The target was an MGMT family protein from Archangium.

Target sequence: MPTKRKTAPRTGKERKPEPPPPFPEAVRRAVRAIPRGEVRSYAQVALYAGRPGAARGVGRELKTLENVPWWRVIRSNGTLAPSVAVEQSRRLKAEGVGMEGEGTRWRVKR

Starting minibinder sequence: MPPDDDDEIDRFNRETIRAAEVSEAAARALLDLLLRTRFPWFTAAEAREYEEALLEYLRRRRRRQ

In silico complex, binder last:
């Protein structure tokens, strides 16, 4: 016979879905999910982090998040941000991503 | 780093979400068009992942109420 493990009903503040993770955590999860050898745009990451339209926020978070494959995140037009492009292109090339460019002007080639 | 105020994909995402409030089919049609014309460097798998994530986000919004 069922004992009253009766769940508390999904409460009023709990009637809502589980609260989304804080944005930095959501960005970390989204970026860590990008497989080696693949890329995503800042806007894609913003969507995957639950905040479509927050691509600028993703860029800010990636400057401070540690232990995430930030180099897999590119601009929506296929180019790399100039400030990190040299290192980012090196890492992407090491992962087999076609790259085209020189100096600080790099883009993904497919 | 996204471009400054000219990040077209942020606007695109917002417009696609707005279209989805009209219908999911409208959002999918707009998304298919823009991915083909604006982002040819994404593989089909990458584009499909984006589409799926957007549709899931929209379903989640509707289901929460």
């Amino acid at each position: 016979m069922p004992t009253k493990r009766k769940t508390a009903p999904r409460t009023g503040k709990e009637r809502k879905p589980e609260p989304p993770p804080p944005f930095p955590e959501a960005v970390r999860r989204a970026v860590r999910a990008i497989p080696r050898g693949e890329v995503r745009s800042y806007a894609q990451v913003a969507l995957y982090a639950g905040r479509p339209g927050a691509a600028r926020g993703v860029g800010r978070e990636l400057k401070t998040l540690e232990n995430v494959p930030w180099w897999r995140v590119i601009r929506s037009n296929g180019t790399l941000a100039p400030s990190v492009a040299v290192e980012q292109s090196r890492r992407l090339k090491a992962e087999g991503v076609g790259m085209e460019g020189e100096g600080t002007r790099w883009r993904v080639k497919r | 780093m996204p471009p400054d105020d000219d990040d077209e994909i942020d606007r695109f995402n917002r417009e696609t979400i707005r279209a989805a409030e009209v219908s999911e089919a409208a959002a999918r049609a707009l998304l298919d068009l823009l991915l083909r014309t604006r982002f040819p460097w994404f593989t089909a798998a990458e584009a499909r992942e984006y589409e799926e994530a957007l549709l899931e986000y929209l379903r989640r919004r509707r289901r929460r109420q």

All structures and binding effects described here were predicted by computation, and none was measured.

The first variant carried p.Thr43Glu, at a binder loop residue that only grazed target Arg110. Its predicted grip on the target was about as tight as before. Glu43 formed a salt bridge with that arginine, but binder Trp41 lost a backbone hydrogen bond to it, so the two changes may have cancelled. The starting design remained the incumbent.

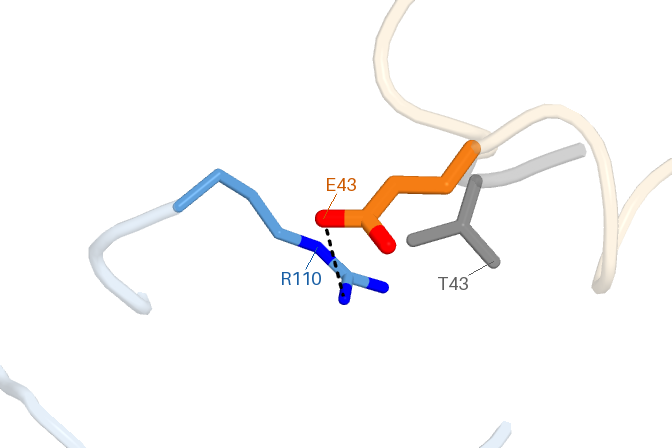
Close-up of p.Thr43Glu near target Arg110, with the old binder laid onto the new pose, the old side chain gray, the new one orange and target residues blue. Only one of the repeated predictions is pictured each time, with dashes for its possible hydrogen bonds; a bond that most other predictions lack is treated as absent in the text.

The mutation p.Pro3Asn replaced a proline in the binder's N-terminal loop that rested against target Arg75. Modeling suggested a large gain in affinity, and this variant became the incumbent. Asn3 kept the same contact, while binder Pro2 gained a backbone hydrogen bond to target Arg56 and binder Asp6 settled against target Arg75 and Ser76. Removing the rigid proline probably let the neighboring residues fit more closely.

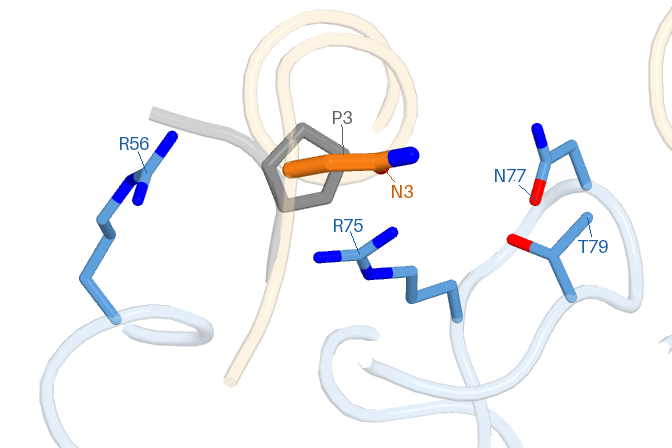
Close-up of p.Pro3Asn with target Arg56, Arg75, Asn77 and Thr79.

Three binder loop mutations were combined next: p.Pro2Thr, p.Trp41Leu and p.Phe42Glu. Pro2 had touched target Tyr42, Ala55 and Arg56, Trp41 had lain against target Val39, Ile74 and Ser76 through Gly78, and Phe42 had met target Gln44. The combination sharply lowered predicted affinity and was discarded. No reliable bound arrangement emerged. Loss of the broad tryptophan ring was a plausible cause, although this variant could not separate the three effects.

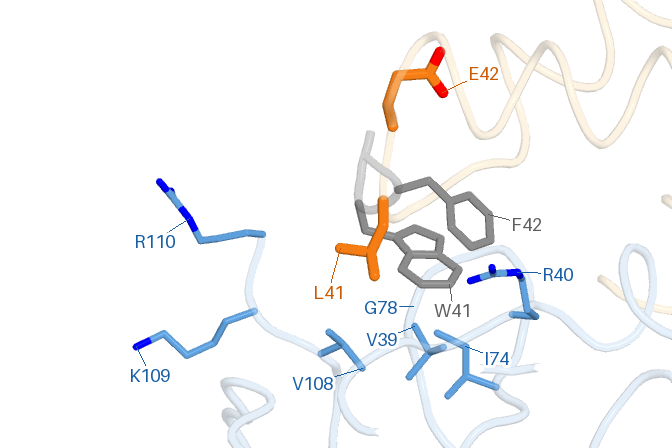
Close-up of p.Trp41Leu and p.Phe42Glu with target Val39, Arg40, Ile74, Gly78, Val108 and Arg110.

In the binder's third helix, p.Ala53Val enlarged a side chain that contacted target Leu47 and Tyr48. Adding it was expected to make little difference to binding, and the incumbent stood. Valine touched the same two residues, suggesting that this hydrophobic patch had room for the extra methyl groups but gained little from them.

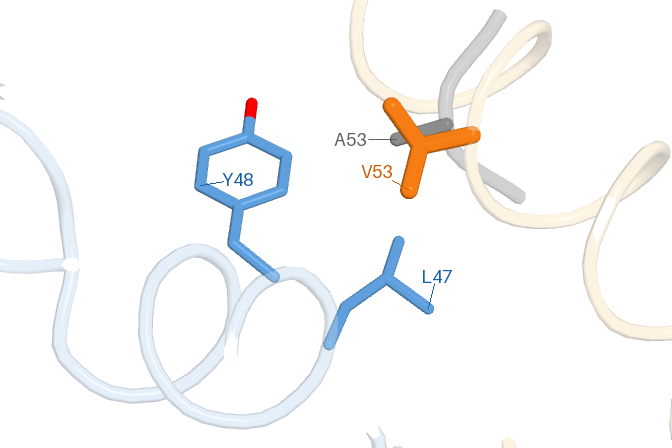
Close-up of p.Ala53Val with target Leu47 and Tyr48.

Another variant joined p.Pro2Tyr, p.Trp41Thr and p.Tyr50Phe. Besides the loop contacts of binder Pro2 and Trp41, it altered a third-helix residue lying against target Gln44 and Leu47. Its predicted hold on the target was far looser, and it was dropped. The complex could not be modeled with confidence. Threonine seemed too small to cover the surface that Trp41 had occupied, but the other two mutations may also have contributed.

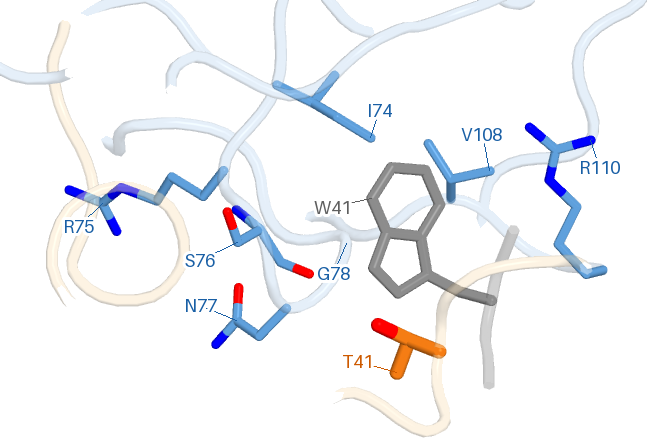
Close-up of p.Trp41Thr, laid onto the earlier design's pose, with target Ile74, Ser76, Gly78, Val108 and Arg110.

The mutation p.Ile9Gln made a first-helix residue polar where it contacted target Ala43. Modeling indicated that the binder lost affinity, so Ile9 was kept. Gln9 still touched target Ala43 and added hydrogen bonds to target Ser41 and Ser76. Those bonds may not have repaid the cost of stripping water from an amide and giving up a hydrophobic side chain.

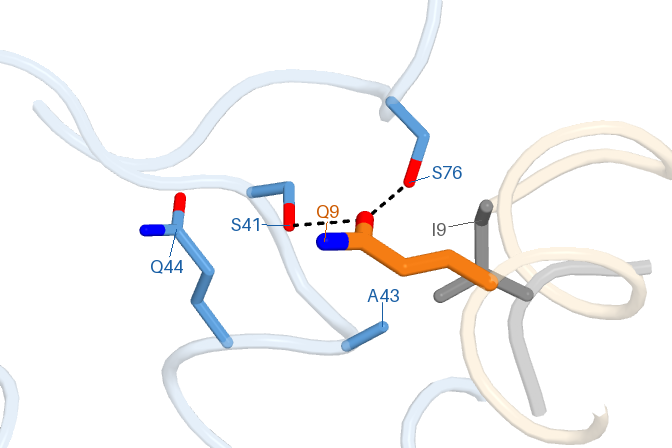
Close-up of p.Ile9Gln with target Ser41, Ala43, Gln44 and Ser76.

The next variant combined p.Asp6Thr, p.Ile9Leu and p.Tyr57Phe. In the first helix, Asp6 had hydrogen-bonded to target Ser76 and touched target Tyr42 and Arg75, while Ile9 had met target Ala43. In the third, Tyr57 had rested on target Pro52. Together the mutations lowered predicted affinity and were not retained. Leu9 and Phe57 preserved the old contacts, with Phe57 also reaching target Gly50, but Thr6 only brushed target Arg75. Binder Met1 and Pro2 also lost backbone hydrogen bonds. This pattern pointed to position 6 without isolating it.

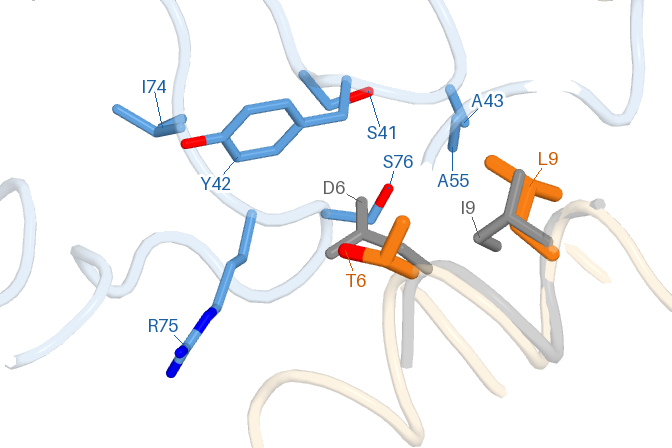
Close-up of p.Asp6Thr and p.Ile9Leu with target Tyr42, Ala43, Arg75 and Ser76.

The mutations p.Pro2Leu, p.Asp10Ser and p.Tyr57Met were then made together. Binder Pro2 and Tyr57 had contacted target Arg56 and Pro52, respectively, and first-helix Asp10 had touched target Gly53 and hydrogen-bonded to the backbone of target Ala55. Adding the set was expected to weaken binding greatly, and the incumbent was unchanged. No dependable placement of the binder was found. Serine may have been too short to reach the target backbone, but no single mutation could be blamed.

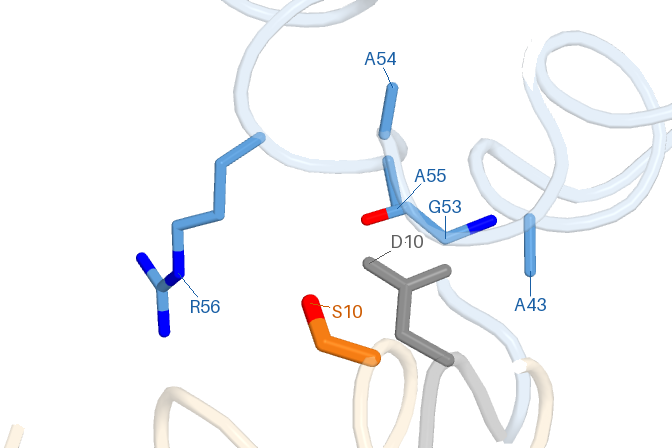
Close-up of p.Asp10Ser, laid onto the earlier design's pose, with target Gly53, Ala54, Ala55 and Arg56.

The mutation p.Leu54Phe introduced an aromatic ring at a third-helix position that touched target Leu47. The variant's modeled grip was tighter, and it became the incumbent. Phe54 contacted both target Leu47 and Pro52. The larger ring probably covered more of this nonpolar surface, outweighing a few contacts lost by binder Asp6 and Trp41.

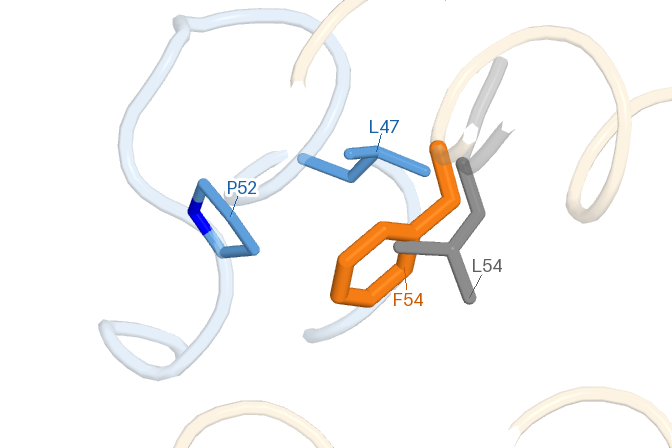
Close-up of p.Leu54Phe with target Leu47 and Pro52.

Near the N-terminus, p.Pro2Ile replaced a residue that lay against target Tyr42, Arg56 and Gly59 and made a backbone hydrogen bond to the arginine. Modeling suggested that the binder retained its affinity, and the incumbent stayed. Ile2 touched target Tyr42, Ala55 and Arg56 without that bond, while binder Asn3 gained one to target Asn77. Proline therefore appeared dispensable here, at least when another nonpolar residue took its place.

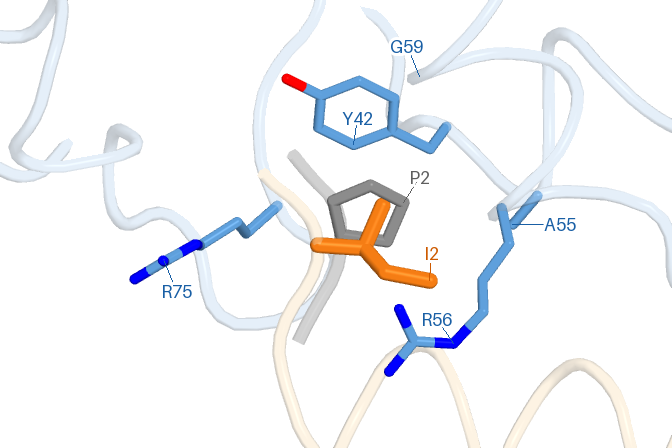
Close-up of p.Pro2Ile with target Tyr42, Ala55, Arg56, Gly59 and Arg75.

The following variant carried p.Phe42Glu, p.Glu49Arg and p.Ala53Val. Loop residue Phe42 had touched target Gln44. In the third helix, Glu49 had formed a salt bridge with target Arg40 and contacted target Tyr48, and Ala53 had met target Leu47 and Tyr48. The combination raised predicted affinity, and all three mutations entered the incumbent. Glu42 hydrogen-bonded to target Gln44, Val53 kept the alanine's contacts, and binder Trp41 gained contacts with target Arg40 and Ser41. Arg49 stayed on target Tyr48, although it now placed a positive charge near target Arg40. Val53 alone had been neutral in an earlier design, but the gain could not be assigned to any one mutation.

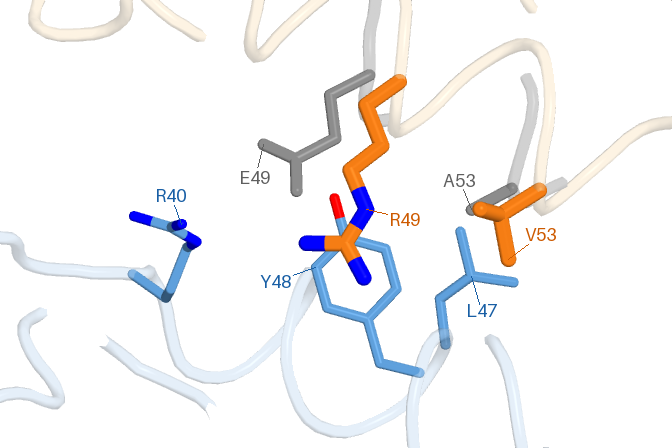
Close-up of p.Ala53Val and p.Glu49Arg with target Arg40, Leu47 and Tyr48.

The mutation p.Phe39Pro altered a binder loop residue that had no persistent contact with the target in the incumbent. Adding it was expected to tighten binding, and it was carried forward. Pro39 only skimmed target Ser76, so direct contacts did not explain the gain. Proline may instead have stiffened the loop that presented binder Trp41.

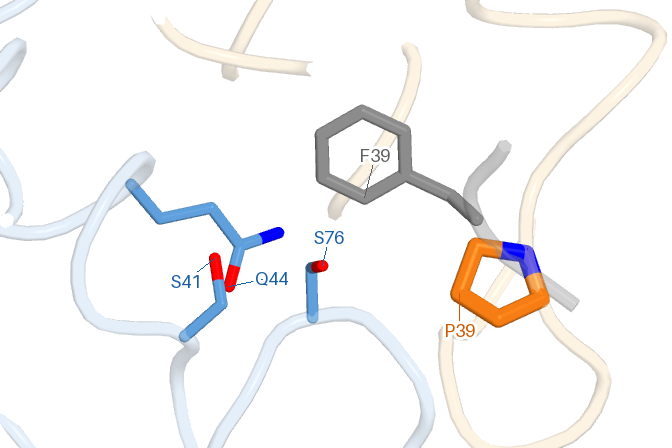
Close-up of p.Phe39Pro with target Ser41, Gln44 and Ser76.

In the same loop, p.Glu42Gln removed the charge from a residue hydrogen-bonded to target Gln44. The predicted grip was neither appreciably tighter nor looser, and Glu42 stayed. Binder Gln42 made only glancing contact with target Gln44 and Arg110, implying that neither the charge nor the hydrogen bond contributed much.

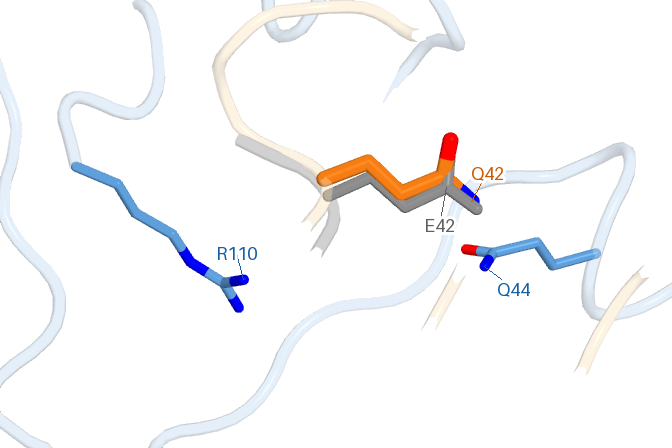
Close-up of p.Glu42Gln with target Gln44 and Arg110.

The mutation p.Tyr50Lys exchanged a third-helix ring, which lay against target Gln44 and Leu47, for a flexible, charged chain. Modeling indicated a loss of affinity, and the variant was set aside. Lys50 scarcely reached target Gln44, Leu47 and Tyr48. It probably could not reproduce the broad packing surface of the ring.

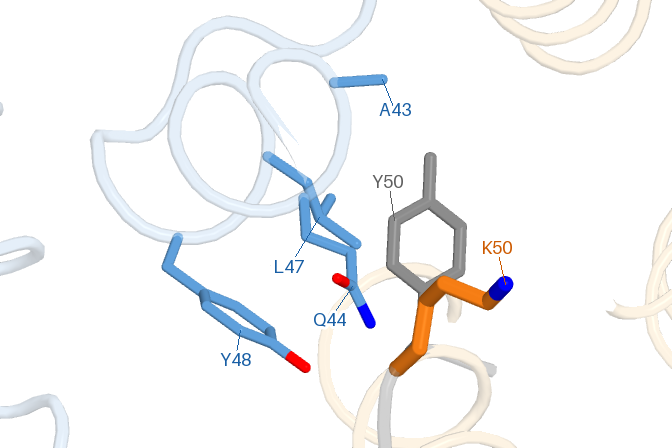
Close-up of p.Tyr50Lys with target Ala43, Gln44, Leu47 and Tyr48.

At the adjacent position, p.Arg49Tyr replaced a residue that touched target Tyr48 and sat near the like charge of target Arg40. This left predicted affinity essentially unchanged, and Arg49 was retained. Tyr49 kept the contact with target Tyr48 and removed the charge pairing, which suggested that any repulsion had cost little.

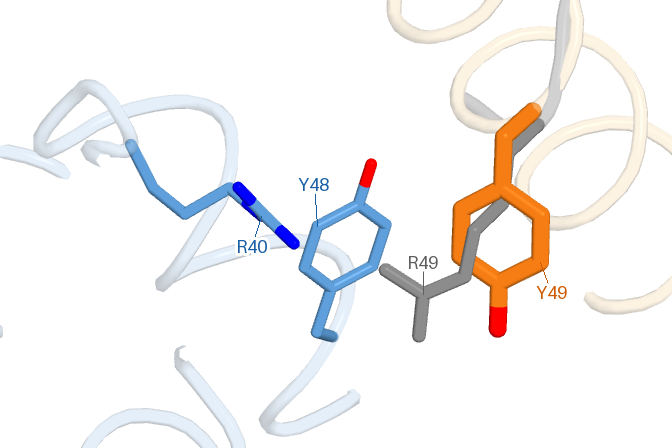
Close-up of p.Arg49Tyr with target Arg40 and Tyr48.

The mutation p.Asp6Trp placed a bulky ring in the first helix, where aspartate had touched target Arg75 and hydrogen-bonded to the backbone of target Ser76. Adding it was expected to make binding much weaker, and it was rejected. Trp6 lay against target Tyr42 and Arg56 instead, and binder Met1 lost its backbone hydrogen bonds to target Tyr42 and Arg75. As with the Thr6 variant, removing the aspartate appeared to unsettle the binder's N-terminus.

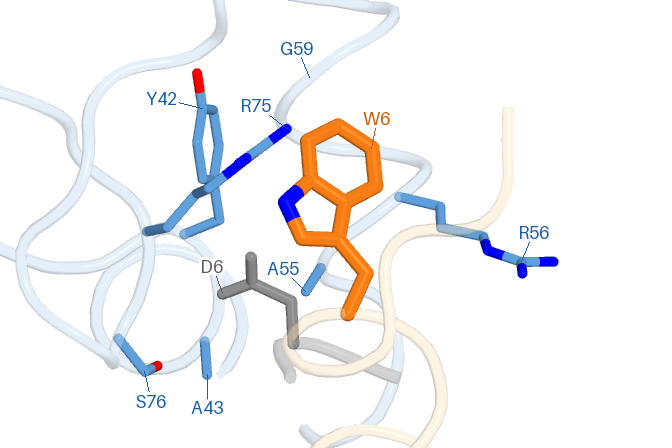
Close-up of p.Asp6Trp with target Tyr42, Arg56, Arg75 and Ser76.

In the third helix, p.Glu46Pro removed a residue that formed a salt bridge with target Arg40 and a hydrogen bond to target Tyr48. The variant's predicted hold was far looser, leaving the incumbent in place. Pro46 made no lasting target contact, and binder Trp41 and Arg49 also lost contacts. Losing the polar anchor was a likely cause, though proline could also have disturbed the helix.

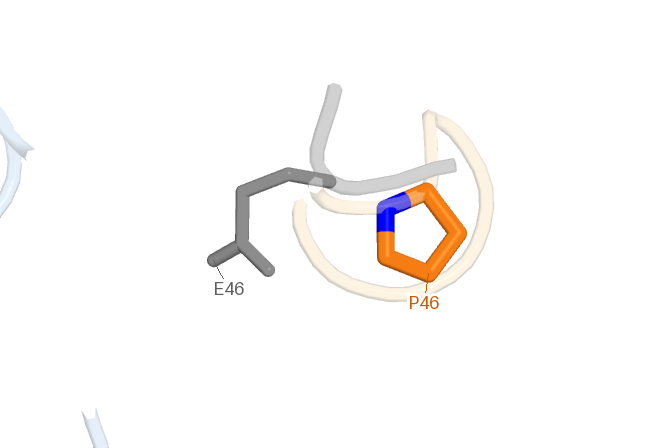
Close-up of p.Glu46Pro, with the old binder laid onto the new pose and no target residue near enough to draw.

The mutation p.Trp41Leu was then made alone. This loop tryptophan touched target Val39, Arg40, Ser41, Ile74, Ser76, Gly78 and Val108, and hydrogen-bonded to the backbone of target Ser76. Modeling suggested a large loss of affinity, and Trp41 was kept. No credible bound structure was obtained, as in both earlier variants lacking this residue. Leucine presumably could neither fill the site nor replace the hydrogen bond from the indole nitrogen.

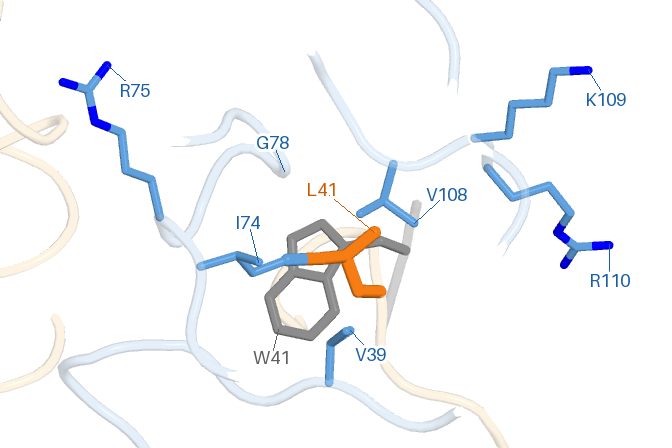
Close-up of p.Trp41Leu with target Val39, Ile74, Gly78, Val108 and Arg110.

The mutation p.Glu46Met put an uncharged, helix-compatible residue in place of the glutamate that engaged target Arg40 and Tyr48. It greatly lowered predicted affinity and was not adopted. Met46 had no stable target contact, and binder Trp41 and Arg49 lost their contacts with target Arg40 and Tyr48, respectively. The similar results with methionine and proline implicated the missing carboxylate more than helix distortion.

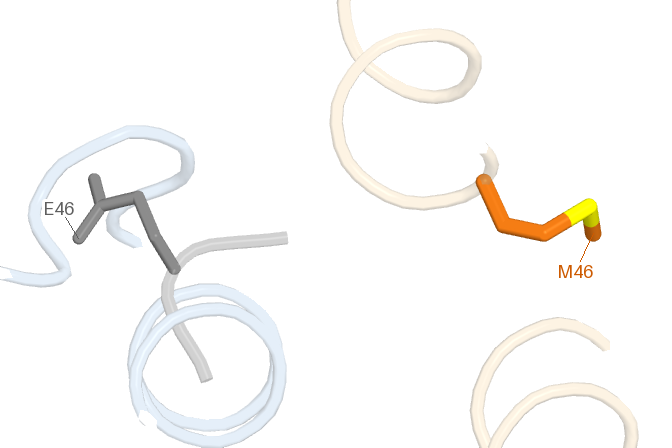
Close-up of p.Glu46Met, with the old binder laid onto the new pose and no target residue near enough to draw.

The best design overall carried p.Pro3Asn, p.Phe39Pro, p.Phe42Glu, p.Glu49Arg, p.Ala53Val and p.Leu54Phe. It was predicted to bind far better than the starting design, through a confidently modeled interface.

Final sequence: MPNDDDDEIDRFNRETIRAAEVSEAAARALLDLLLRTRPPWETAAEARRYEEVFLEYLRRRRRRQ

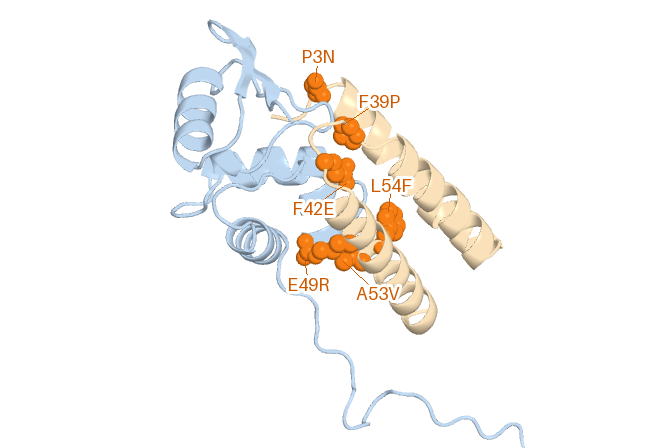
The final complex, with the target pale blue, the binder pale orange and side chains that differ from the start shown as orange spheres.

The predictions favored three anchors on the binder: a tryptophan at position 41 against the surface around target Val39, Ile74 and Gly78, a glutamate at 46 paired with target Arg40 and Tyr48, and an aspartate at 6 beside target Arg75 and Ser76. They also favored hydrophobic packing, with Ile9 on target Ala43 and the aromatic Tyr50 and Phe54 covering the patch around target Leu47 and Pro52. In the binder's loops, asparagine was preferred to proline at position 3, and proline to phenylalanine at 39. Binder positions 2, 42, 43, 49 and 53 each tolerated an alternative residue. The changes to avoid, according to the models, were shrinking Trp41, removing the carboxylate of Glu46, adding bulk at position 6, and putting polar or charged residues at 9 or 50, even where a new hydrogen bond could form.